Mutating an antibody Fv against the GspE N-terminal domain

A tyrosine is the only aromatic residue at this site, which otherwise mixes aliphatic side chains with polar and mostly acidic charged ones. The target was a type II secretion system protein GspE N-terminal domain-containing protein from Spirochaetota, and the sequence may cover just one domain.

Target sequence: MKKIGELFIENKVLTQKELDSALKIQKSLDVKRPLGEILVDLGLITYDKLINYIDIQLKALEESIR

Starting Fv: VH: QVQLVQSGAEVKKPGSSVKVSCEASGVTFDIYGDSWVRQAPGQGLEWMGGIAPMFGKANYAQKFQGRVTITADGLTSTVYMELSRLRSEDTAVYFCARGTFDVKTLRLKSVIWGQGTMVTVSA VL: DIQMTQSPSSLSASVGDRVTITCRASQSVKDKLNWYQQKPGKAPSLLIFSASSLYSGVPSRFSGSGSGTDFTLTISSLQPEDFATYYCQQILNQPYTFGQGTKVEIK

Predicted starting complex, target first:
């Protein structure tokens, strides 16, 4: 199962540097927030793109358990 | 306190380009994103595009894709918007705006605006 | 693109009136909705963010409500300085579109 950040790197939606920076920000927050929401709020991805990749991730999981 | 100061008014011929600057005065350690918004005379506000200067990553409204370029210069704390192939319909006041987010919660804290730059496109 | 439709486009009101302006999104924007005030010849200024959060320094007669697709800006008792044009903006998904504006005029 691939994490959403790995999918974004593989599909060249993010650079590794961008992902690493977002993860550092996520770790520094007082309140836990999902990486995808942080990426949208930082302007690194659009909300539509996040939803599309979440759907891809879910479909991949469904296929692996068949 | 951060202020956004834009370059002065410009008069341009159709087919030319304009580059408007937006300089942030003061230092911020908050996370922020900058936008460009225009307003034709007597009309509403239109979002053109934005940039996350921390990452140098710009995004544009489809209407302006291919004609607008937004860049940031971290050394001068300045964001630029360049609009090419100007037409009379591009006559408007162009605003920059900065949304600032709290570093601990990543919640929006403020949106501040530059004073606006009038760009007039006439033959 | 998410379309934002404000209603009404303009209204006339007297000092002391309660004013209600609505903003409808073509699809859910959750609570990612800002309200701005703009006076002639000036830049817009933030009133409400996150649908209902009052920006620092904004008078308490301004309030925002709603989530999803339907949002309301209310001025509980209109003051002379409140005659302006008001805009909503969604900031969920780029392009971060504005409503067409609501002009509040002196009756």
């Amino acid at each position: 199962m691939k994490k959403i950040g790995e999918l974004f790197i593989e599909n060249k939606v993010l650079t590794q540097k961008e992902l690493d920076s977002a993860l550092k920000i996520q770790k520094s927050l007082d309140v836990k927030r999902p990486l995808g929401e942080i990426l949208v709020d930082l302007g690194l991805i659009t909300y539509d793109k996040l939803i599309n990749y979440i759907d891809i991730q879910l479909k991949a999981l469904e296929e692996s358990i068949r | 306190q951060v202020q956004l100061v834009q370059s002065g008014a410009e008069v341009k011929k159709p087919g030319s380009s304009v580059k408007v600057s937006c300089e942030a005065s003061g230092v911020t350690f908050d996370i922020y994103g900058d936008s460009w918004v225009r307003q034709a005379p007597g009309q509403g506000l239109e979002w053109m595009g934005g940039i996350a200067p921390m990452f140098g990553k710009a995004n544009y409204a489809q209407k302006f894709q291919g004609r607008v370029t937004i860049t940031a210069d971290g050394l001068t704390s300045t964001v630029y918007m360049e609009l090419s192939r100007l037409r009379s319909e591009d006559t408007a006041v162009y605003f920059c705006a900065r949304g600032t987010f709290d570093v601990k919660t990543l919640r929006l804290k403020s949106v501040i605006w530059g004073q606006g730059t009038m760009v007039t496109v006439s033959a | 693109d998410i379309q934002m439709t404000q209603s009404p486009s303009s209204l006339s009101a007297s000092v002391g009136d309660r004013v209600t302006i609505t903003c409808r999104a073509s699809q859910s924007v959750k609570d990612k909705l800002n309200w701005y005030q703009q006076k002639p010849g000036k830049a817009p200024s933030l009133l409400i963010f996150s649908a209902s959060s009052l920006y620092s320094g904004v008078p308490s007669r301004f309030s925002g409500s709603g989530s999803g697709t339907d949002f309301t800006l209310t001025i509980s008792s209109l003051q002379p300085e409140d005659f302006a044009t008001y805009y909503c903006q969604q900031i969920l998904n780029q392009p971060y579109t504005f409503g067409q504006g609501t002009k509040v005029e002196i009756k």

Nothing was measured, and every structure and outcome here came from a prediction model. Antibody residues carry H: or L: for the heavy or light chain, and residues without a prefix belong to the target. Numbering runs sequentially along each chain rather than by an antibody scheme. Each trial was compared with the parent sequence, meaning the best design so far.

Trial 1, H:p.Thr105Ala/L:p.Asn93Gly, was predicted to impair binding severely. In CDR-L3, L:Asn93 had rested against Tyr47 and Asp48, hydrogen bonding to both backbones and to the Asp48 side chain, while H:Thr105 in CDR-H3 only grazed Leu29 and Arg33. The variant could not be placed reliably. Losing the asparagine amide seemed the likelier cause, though the mutations were not tested separately.

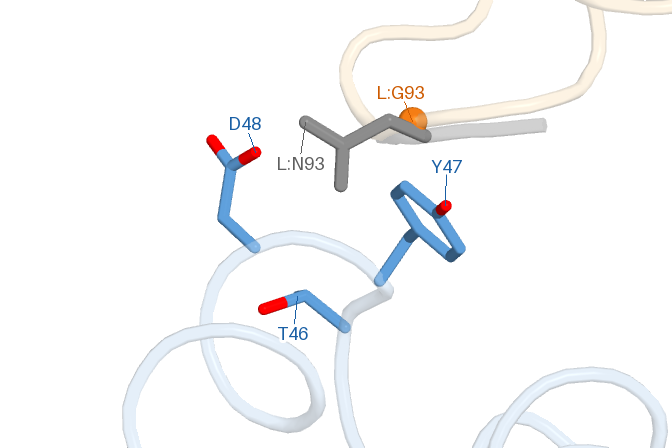
L:p.Asn93Gly overlaid on the parent pose near Thr46, Tyr47 and Asp48, with the old side chain gray, the new residue orange and the target blue. In every panel, a dashed line is a polar contact in that particular model; the description keeps to bonds found in a majority of the models.

In trial 2, H:p.Phe101Ser/L:p.Leu92Glu was predicted to impair binding greatly. L:Leu92 had leaned on Tyr47, and H:Phe101 in CDR-H3 had just reached Asp41. No dependable complex emerged. Glutamate may have been a poor partner for the ring, particularly with acidic Asp48 next door.

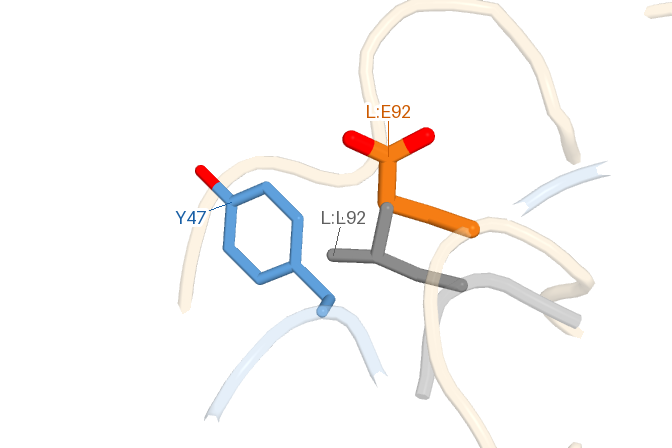
L:p.Leu92Glu beside Tyr47.

Trial 3 introduced H:p.Thr105Asn/H:p.Leu106Thr, and predicted binding fell sharply. H:Leu106 had nestled among Leu29, Ile38, Asp41 and Leu42, with a backbone hydrogen bond to Arg33. The new pose was uncertain, but a short, polar threonine would plausibly fill that largely hydrophobic pocket badly.

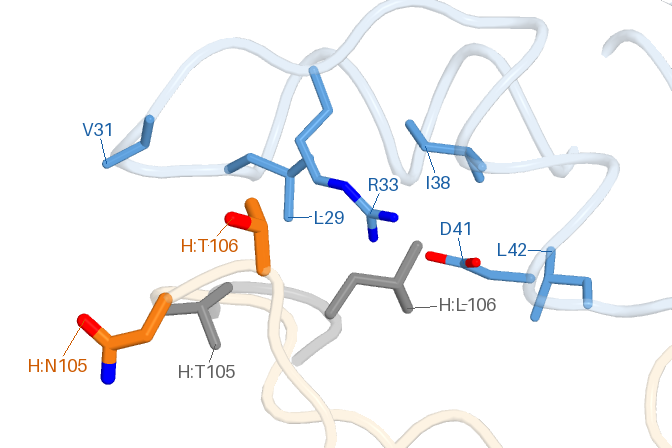
H:p.Thr105Asn/H:p.Leu106Thr among Leu29, Arg33, Ile38 and Leu42.

For trial 4, H:p.Phe55Leu/H:p.Val103Asp, the prediction was much weaker binding, with no trustworthy pose. The H:Phe55 ring in CDR-H2 had covered Glu18, Ser21, Leu42 and Leu44, whereas H:Val103 only brushed Ser28 and Leu29. Either the lost ring or the added negative charge could have been responsible.

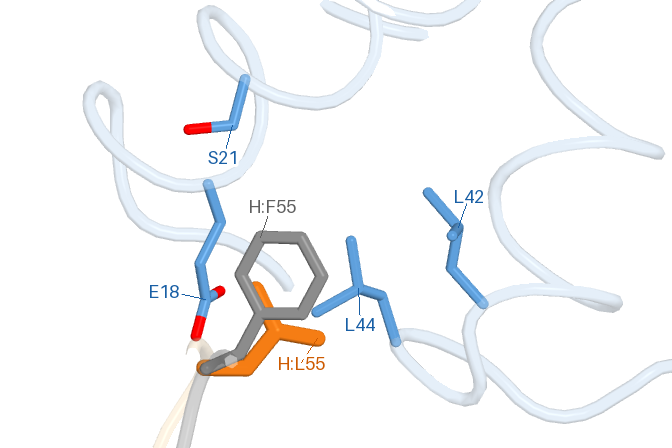
H:p.Phe55Leu overlaid on the parent pose, with Glu18, Ser21, Leu42 and Leu44.

Trial 5 combined H:p.Asn59Arg/H:p.Thr105Ser/L:p.Leu92Ser and was predicted to impair binding heavily. H:Asn59 in CDR-H2 had hydrogen bonded to the Gly43 backbone. The serines replaced a marginal threonine contact and the leucine lying against Tyr47, and the resulting interface could not be assigned with confidence.

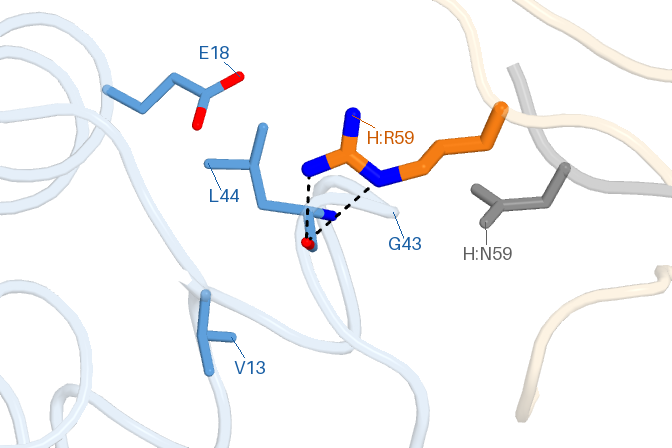
H:p.Asn59Arg near Val13, Glu18, Gly43 and Leu44.

Trial 6, H:p.Thr105Ser/L:p.Leu92Ser alone, was predicted to impair binding, though less drastically, and again gave no reliable pose. Serine probably offered Tyr47 too little nonpolar surface. The difference from trial 5 suggested that arginine at H:59 had carried a cost of its own.

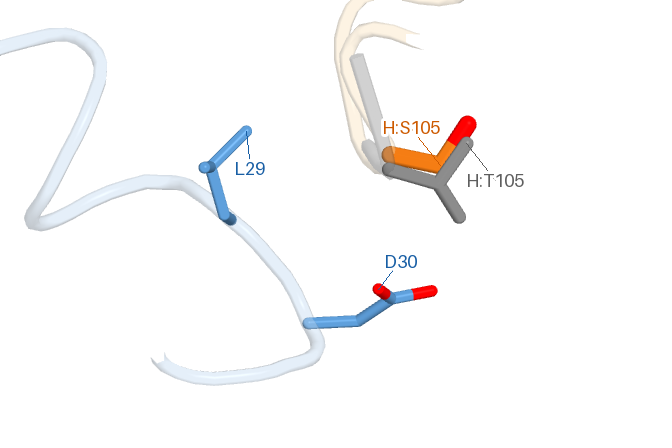
H:p.Thr105Ser beside Leu29 and Asp30.

In trial 7, H:p.Thr105Leu/L:p.Lys32Arg left predicted binding about the same. H:Leu105 gained contact with Val31 and a backbone hydrogen bond to Arg33. In CDR-L1, arginine behaved as lysine had, forming a salt bridge with Asp41 while sitting near the like charge of Arg33. The added contacts brought no net benefit, and neither mutation was kept.

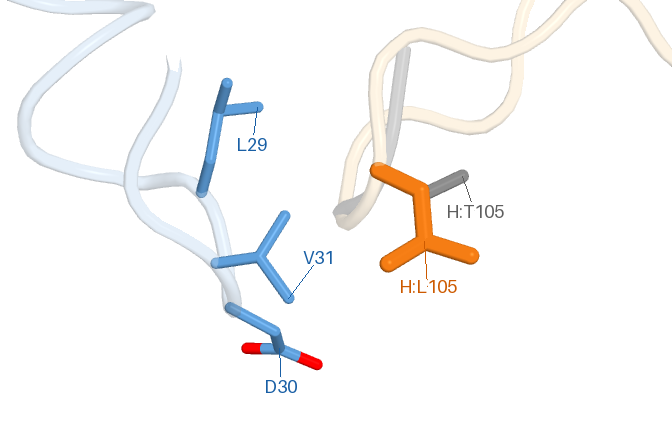
H:p.Thr105Leu with Leu29, Asp30 and Val31.

Trial 8, H:p.Met54Lys/H:p.Lys104Trp, brought a large predicted loss of binding. H:Met54 had touched Ile25, and H:Lys104 had lain against Asp30, the two backbones joined by a hydrogen bond. No credible pose remained. Tryptophan can make the same backbone bond, so any harm from it may have come from bulk or from losing a positive charge beside the aspartate.

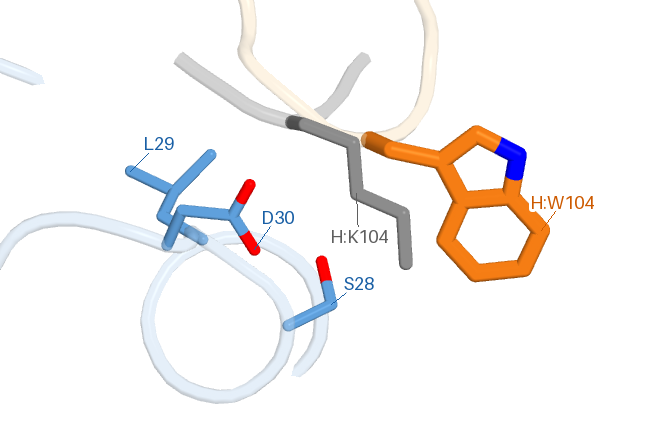
H:p.Lys104Trp overlaid on the parent pose near Ser28, Leu29 and Asp30.

With H:p.Ile31Val/H:p.Lys104Tyr, trial 9 was predicted to impair binding strongly, and the placement was again uncertain. H:Ile31 in CDR-H1 had contacted Ile25. Valine shortened it by only a carbon, which made the aromatic replacement of the lysine beside Asp30 the more natural suspect.

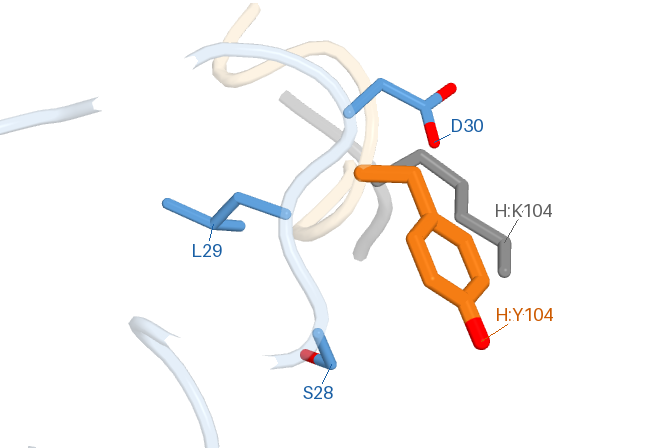
H:p.Lys104Tyr overlaid on the parent pose near Ser28, Leu29 and Asp30.

Trial 10, H:p.Phe101Leu/H:p.Val103Leu, made no appreciable difference to predicted binding. Like their predecessors, the leucines only skimmed Asp41 and Leu29, respectively. H:Leu106 reached Ile25 but lost its bond to Arg33, H:Phe55 left Glu18, and L:Lys32 no longer sat close to Arg33. These shifts may have cancelled out, and the parent sequence remained the starting Fv.

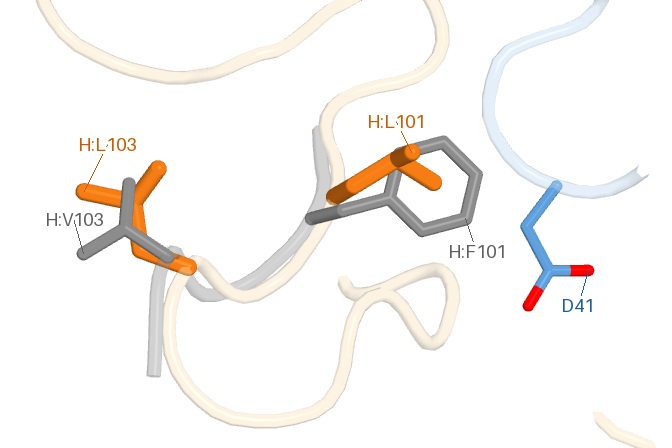
H:p.Phe101Leu/H:p.Val103Leu with Asp41.

In trial 11, H:p.Phe101His/H:p.Lys104Tyr/L:p.Asn93Glu was predicted to impair binding badly, leaving no pose to interpret. Besides altering the slight Asp41 contact, it again put a ring beside Asp30. It also replaced the amide that bonded to Tyr47 and Asp48 with a carboxylate, which cannot donate hydrogen bonds and might repel Asp48.

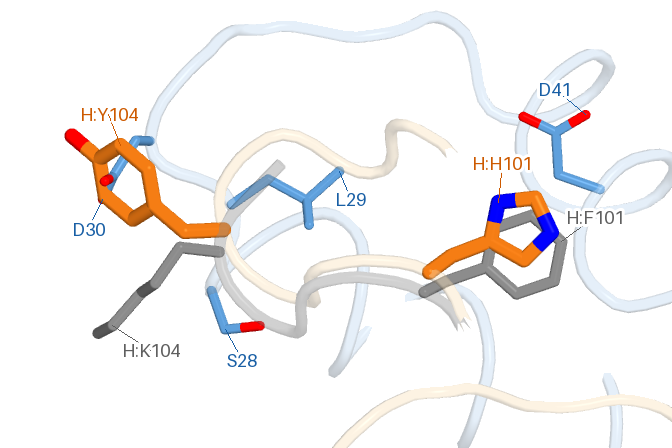
H:p.Phe101His/H:p.Lys104Tyr overlaid on the parent pose, with Ser28, Leu29, Asp30 and Asp41.

Trial 12, H:p.Leu106Met/L:p.Leu92Ile, was predicted to impair binding. Both swaps preserved hydrophobicity, yet the complex was no longer modelled with confidence. Shape therefore seemed to matter in the pocket lined by Leu29, Ile38 and Leu42, against Tyr47, or at both places.

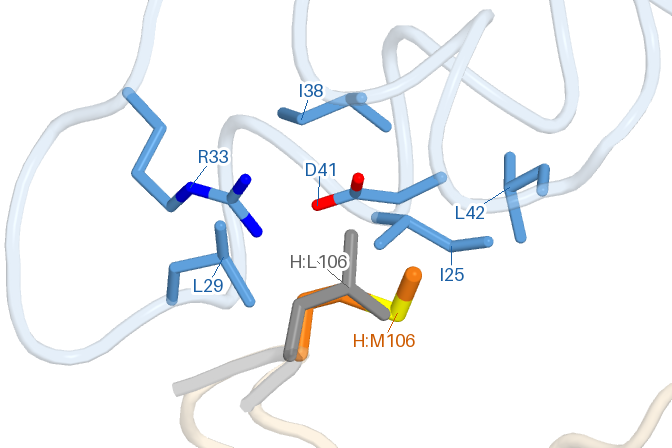
H:p.Leu106Met among Ile25, Leu29, Ile38 and Leu42.

Trial 13, H:p.Ile31Asn/L:p.Asp31Ile, was predicted to improve binding, and both mutations entered the parent sequence. H:Asn31 gave up the Ile25 contact, and L:31 in CDR-L1 had no consistent target contact before or after. Elsewhere, H:Thr105 met Val31 and L:Gln94 met Thr46. Contacts at the mutated positions did not explain the gain, although removing a negative charge might have suited this acidic site.

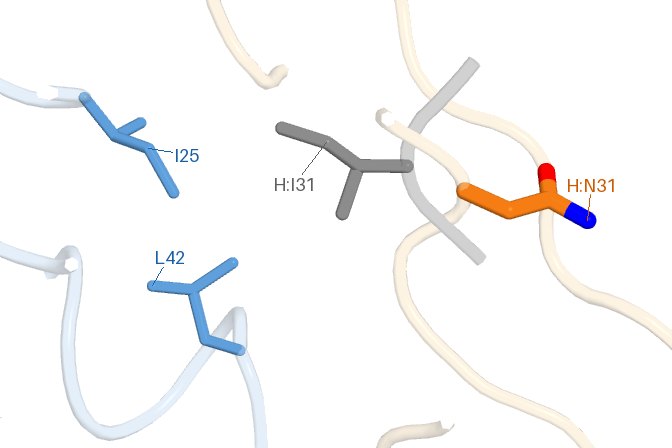
H:p.Ile31Asn with Ile25 and Leu42.

In trial 14, H:p.Lys57Leu/L:p.Asn93Lys sent predicted binding far below that of the new parent sequence. H:Lys57 in CDR-H2 had formed a salt bridge with Glu18, lain against Leu44 and hydrogen bonded to the Val13 and Leu44 backbones. A leucine side chain could supply none of those polar interactions, and lysine at L:93 was probably a poor copy of the short amide. The model settled on no convincing arrangement.

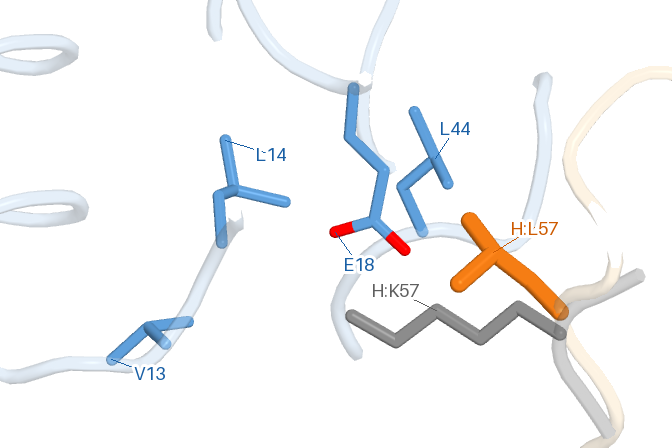
H:p.Lys57Leu overlaid on the parent pose near Val13, Leu14, Glu18 and Leu44.

Trial 15 paired H:p.Ala52Thr/L:p.Leu92Lys and was predicted to impair binding severely, with the pose unresolved. H:Ala52 in CDR-H2 had sat at the edge of Leu42, where threonine may have crowded it. Lysine, meanwhile, put a charge in place of the leucine against Tyr47.

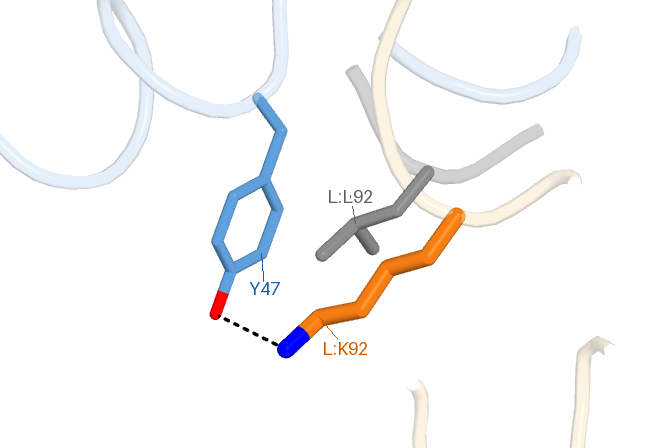
L:p.Leu92Lys beside Tyr47.

Trial 16 combined H:p.Met54Glu/H:p.Asn59Tyr/H:p.Gly99Leu, which was predicted to improve binding and was carried forward. H:Asn59 had by then only grazed Gly43, whereas tyrosine reached Ile45 and Thr46 and hydrogen bonded to the Leu44 backbone. H:Glu54 lost the Ile25 contact, and H:99 in CDR-H3 had no stable contact either way. Elsewhere, H:Asn31 met Leu42 and H:Leu106 met Asp41, while H:Phe55 left Leu42 and L:Gln94 left Thr46. The tyrosine offered the most visible explanation, but its effect was not isolated.

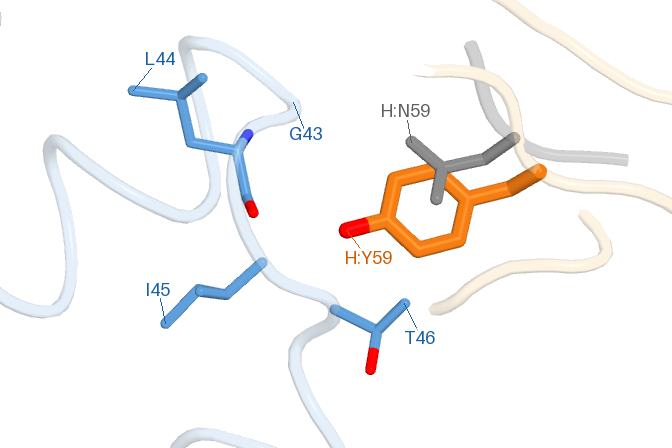
H:p.Asn59Tyr along Gly43, Leu44, Ile45 and Thr46.

In trial 17, H:p.Gly33Thr/L:p.Tyr55His was predicted to improve binding, and both mutations were kept. H:Thr33 in CDR-H1 rested on Leu42, where glycine had made no lasting contact. H:Phe55 gained Ala22, Ile25 and Leu42, while H:Asn31 lost Leu42, H:Ala52 lost Gly43, and H:Lys57 lost its bond to the Leu44 backbone. L:55 in CDR-L2 had no consistent contact in either form. Better packing around Leu42 was a plausible cause, though an indirect contribution from the histidine could not be excluded.

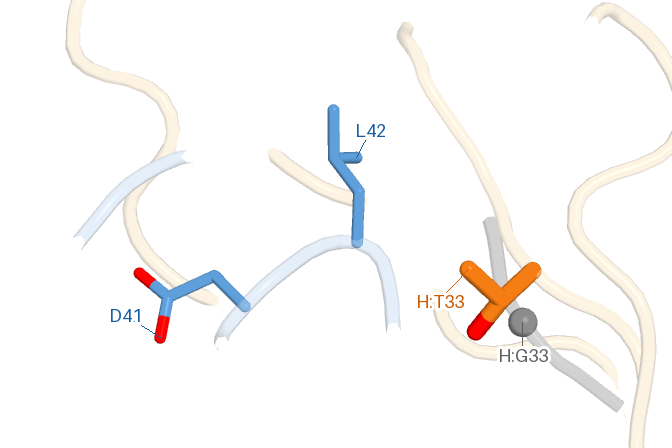
H:p.Gly33Thr beside Asp41 and Leu42.

The best design was that of trial 17, carrying H:p.Ile31Asn/H:p.Gly33Thr/H:p.Met54Glu/H:p.Asn59Tyr/H:p.Gly99Leu and L:p.Asp31Ile/L:p.Tyr55His. It was predicted to bind far better than the start, with a confidently modelled interface.

Final Fv: VH: QVQLVQSGAEVKKPGSSVKVSCEASGVTFDNYTDSWVRQAPGQGLEWMGGIAPEFGKAYYAQKFQGRVTITADGLTSTVYMELSRLRSEDTAVYFCARLTFDVKTLRLKSVIWGQGTMVTVSA VL: DIQMTQSPSSLSASVGDRVTITCRASQSVKIKLNWYQQKPGKAPSLLIFSASSLHSGVPSRFSGSGSGTDFTLTISSLQPEDFATYYCQQILNQPYTFGQGTKVEIK

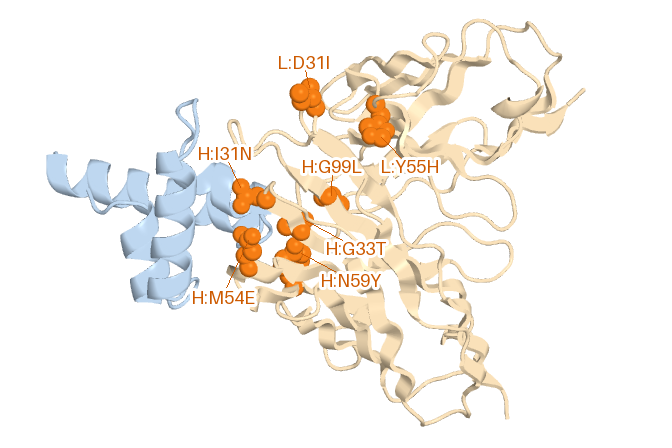
The whole final complex, with the target pale blue, the antibody pale orange and side chains that differ from the start as orange spheres.

Overall, the predictions favored hydrophobic cover around Ile25 and Leu42, supplied by an aromatic ring at H:55, leucine at H:106 and threonine at H:33, with H:Phe101 alongside. They favored leucine at L:92 against Tyr47 and a short, neutral amide at L:93 for hydrogen bonds to Tyr47 and Asp48. Positive side chains faced the acids: H:Lys57 at Glu18, H:Lys104 at Asp30, and lysine or arginine at L:32 at Asp41. Tyrosine at H:59 belonged to the favored set too, although in the final model it lay against Gly43 without its earlier hydrogen bond.

The predictions went against variants with aromatics at H:104, arginine at H:59, or any tested replacement of H:Phe55, H:Lys57, H:Leu106, L:Leu92 or L:Asn93. Since mutations always came in groups, those assignments remained inferences. The favored designs preserved these anchors and changed the positions around them.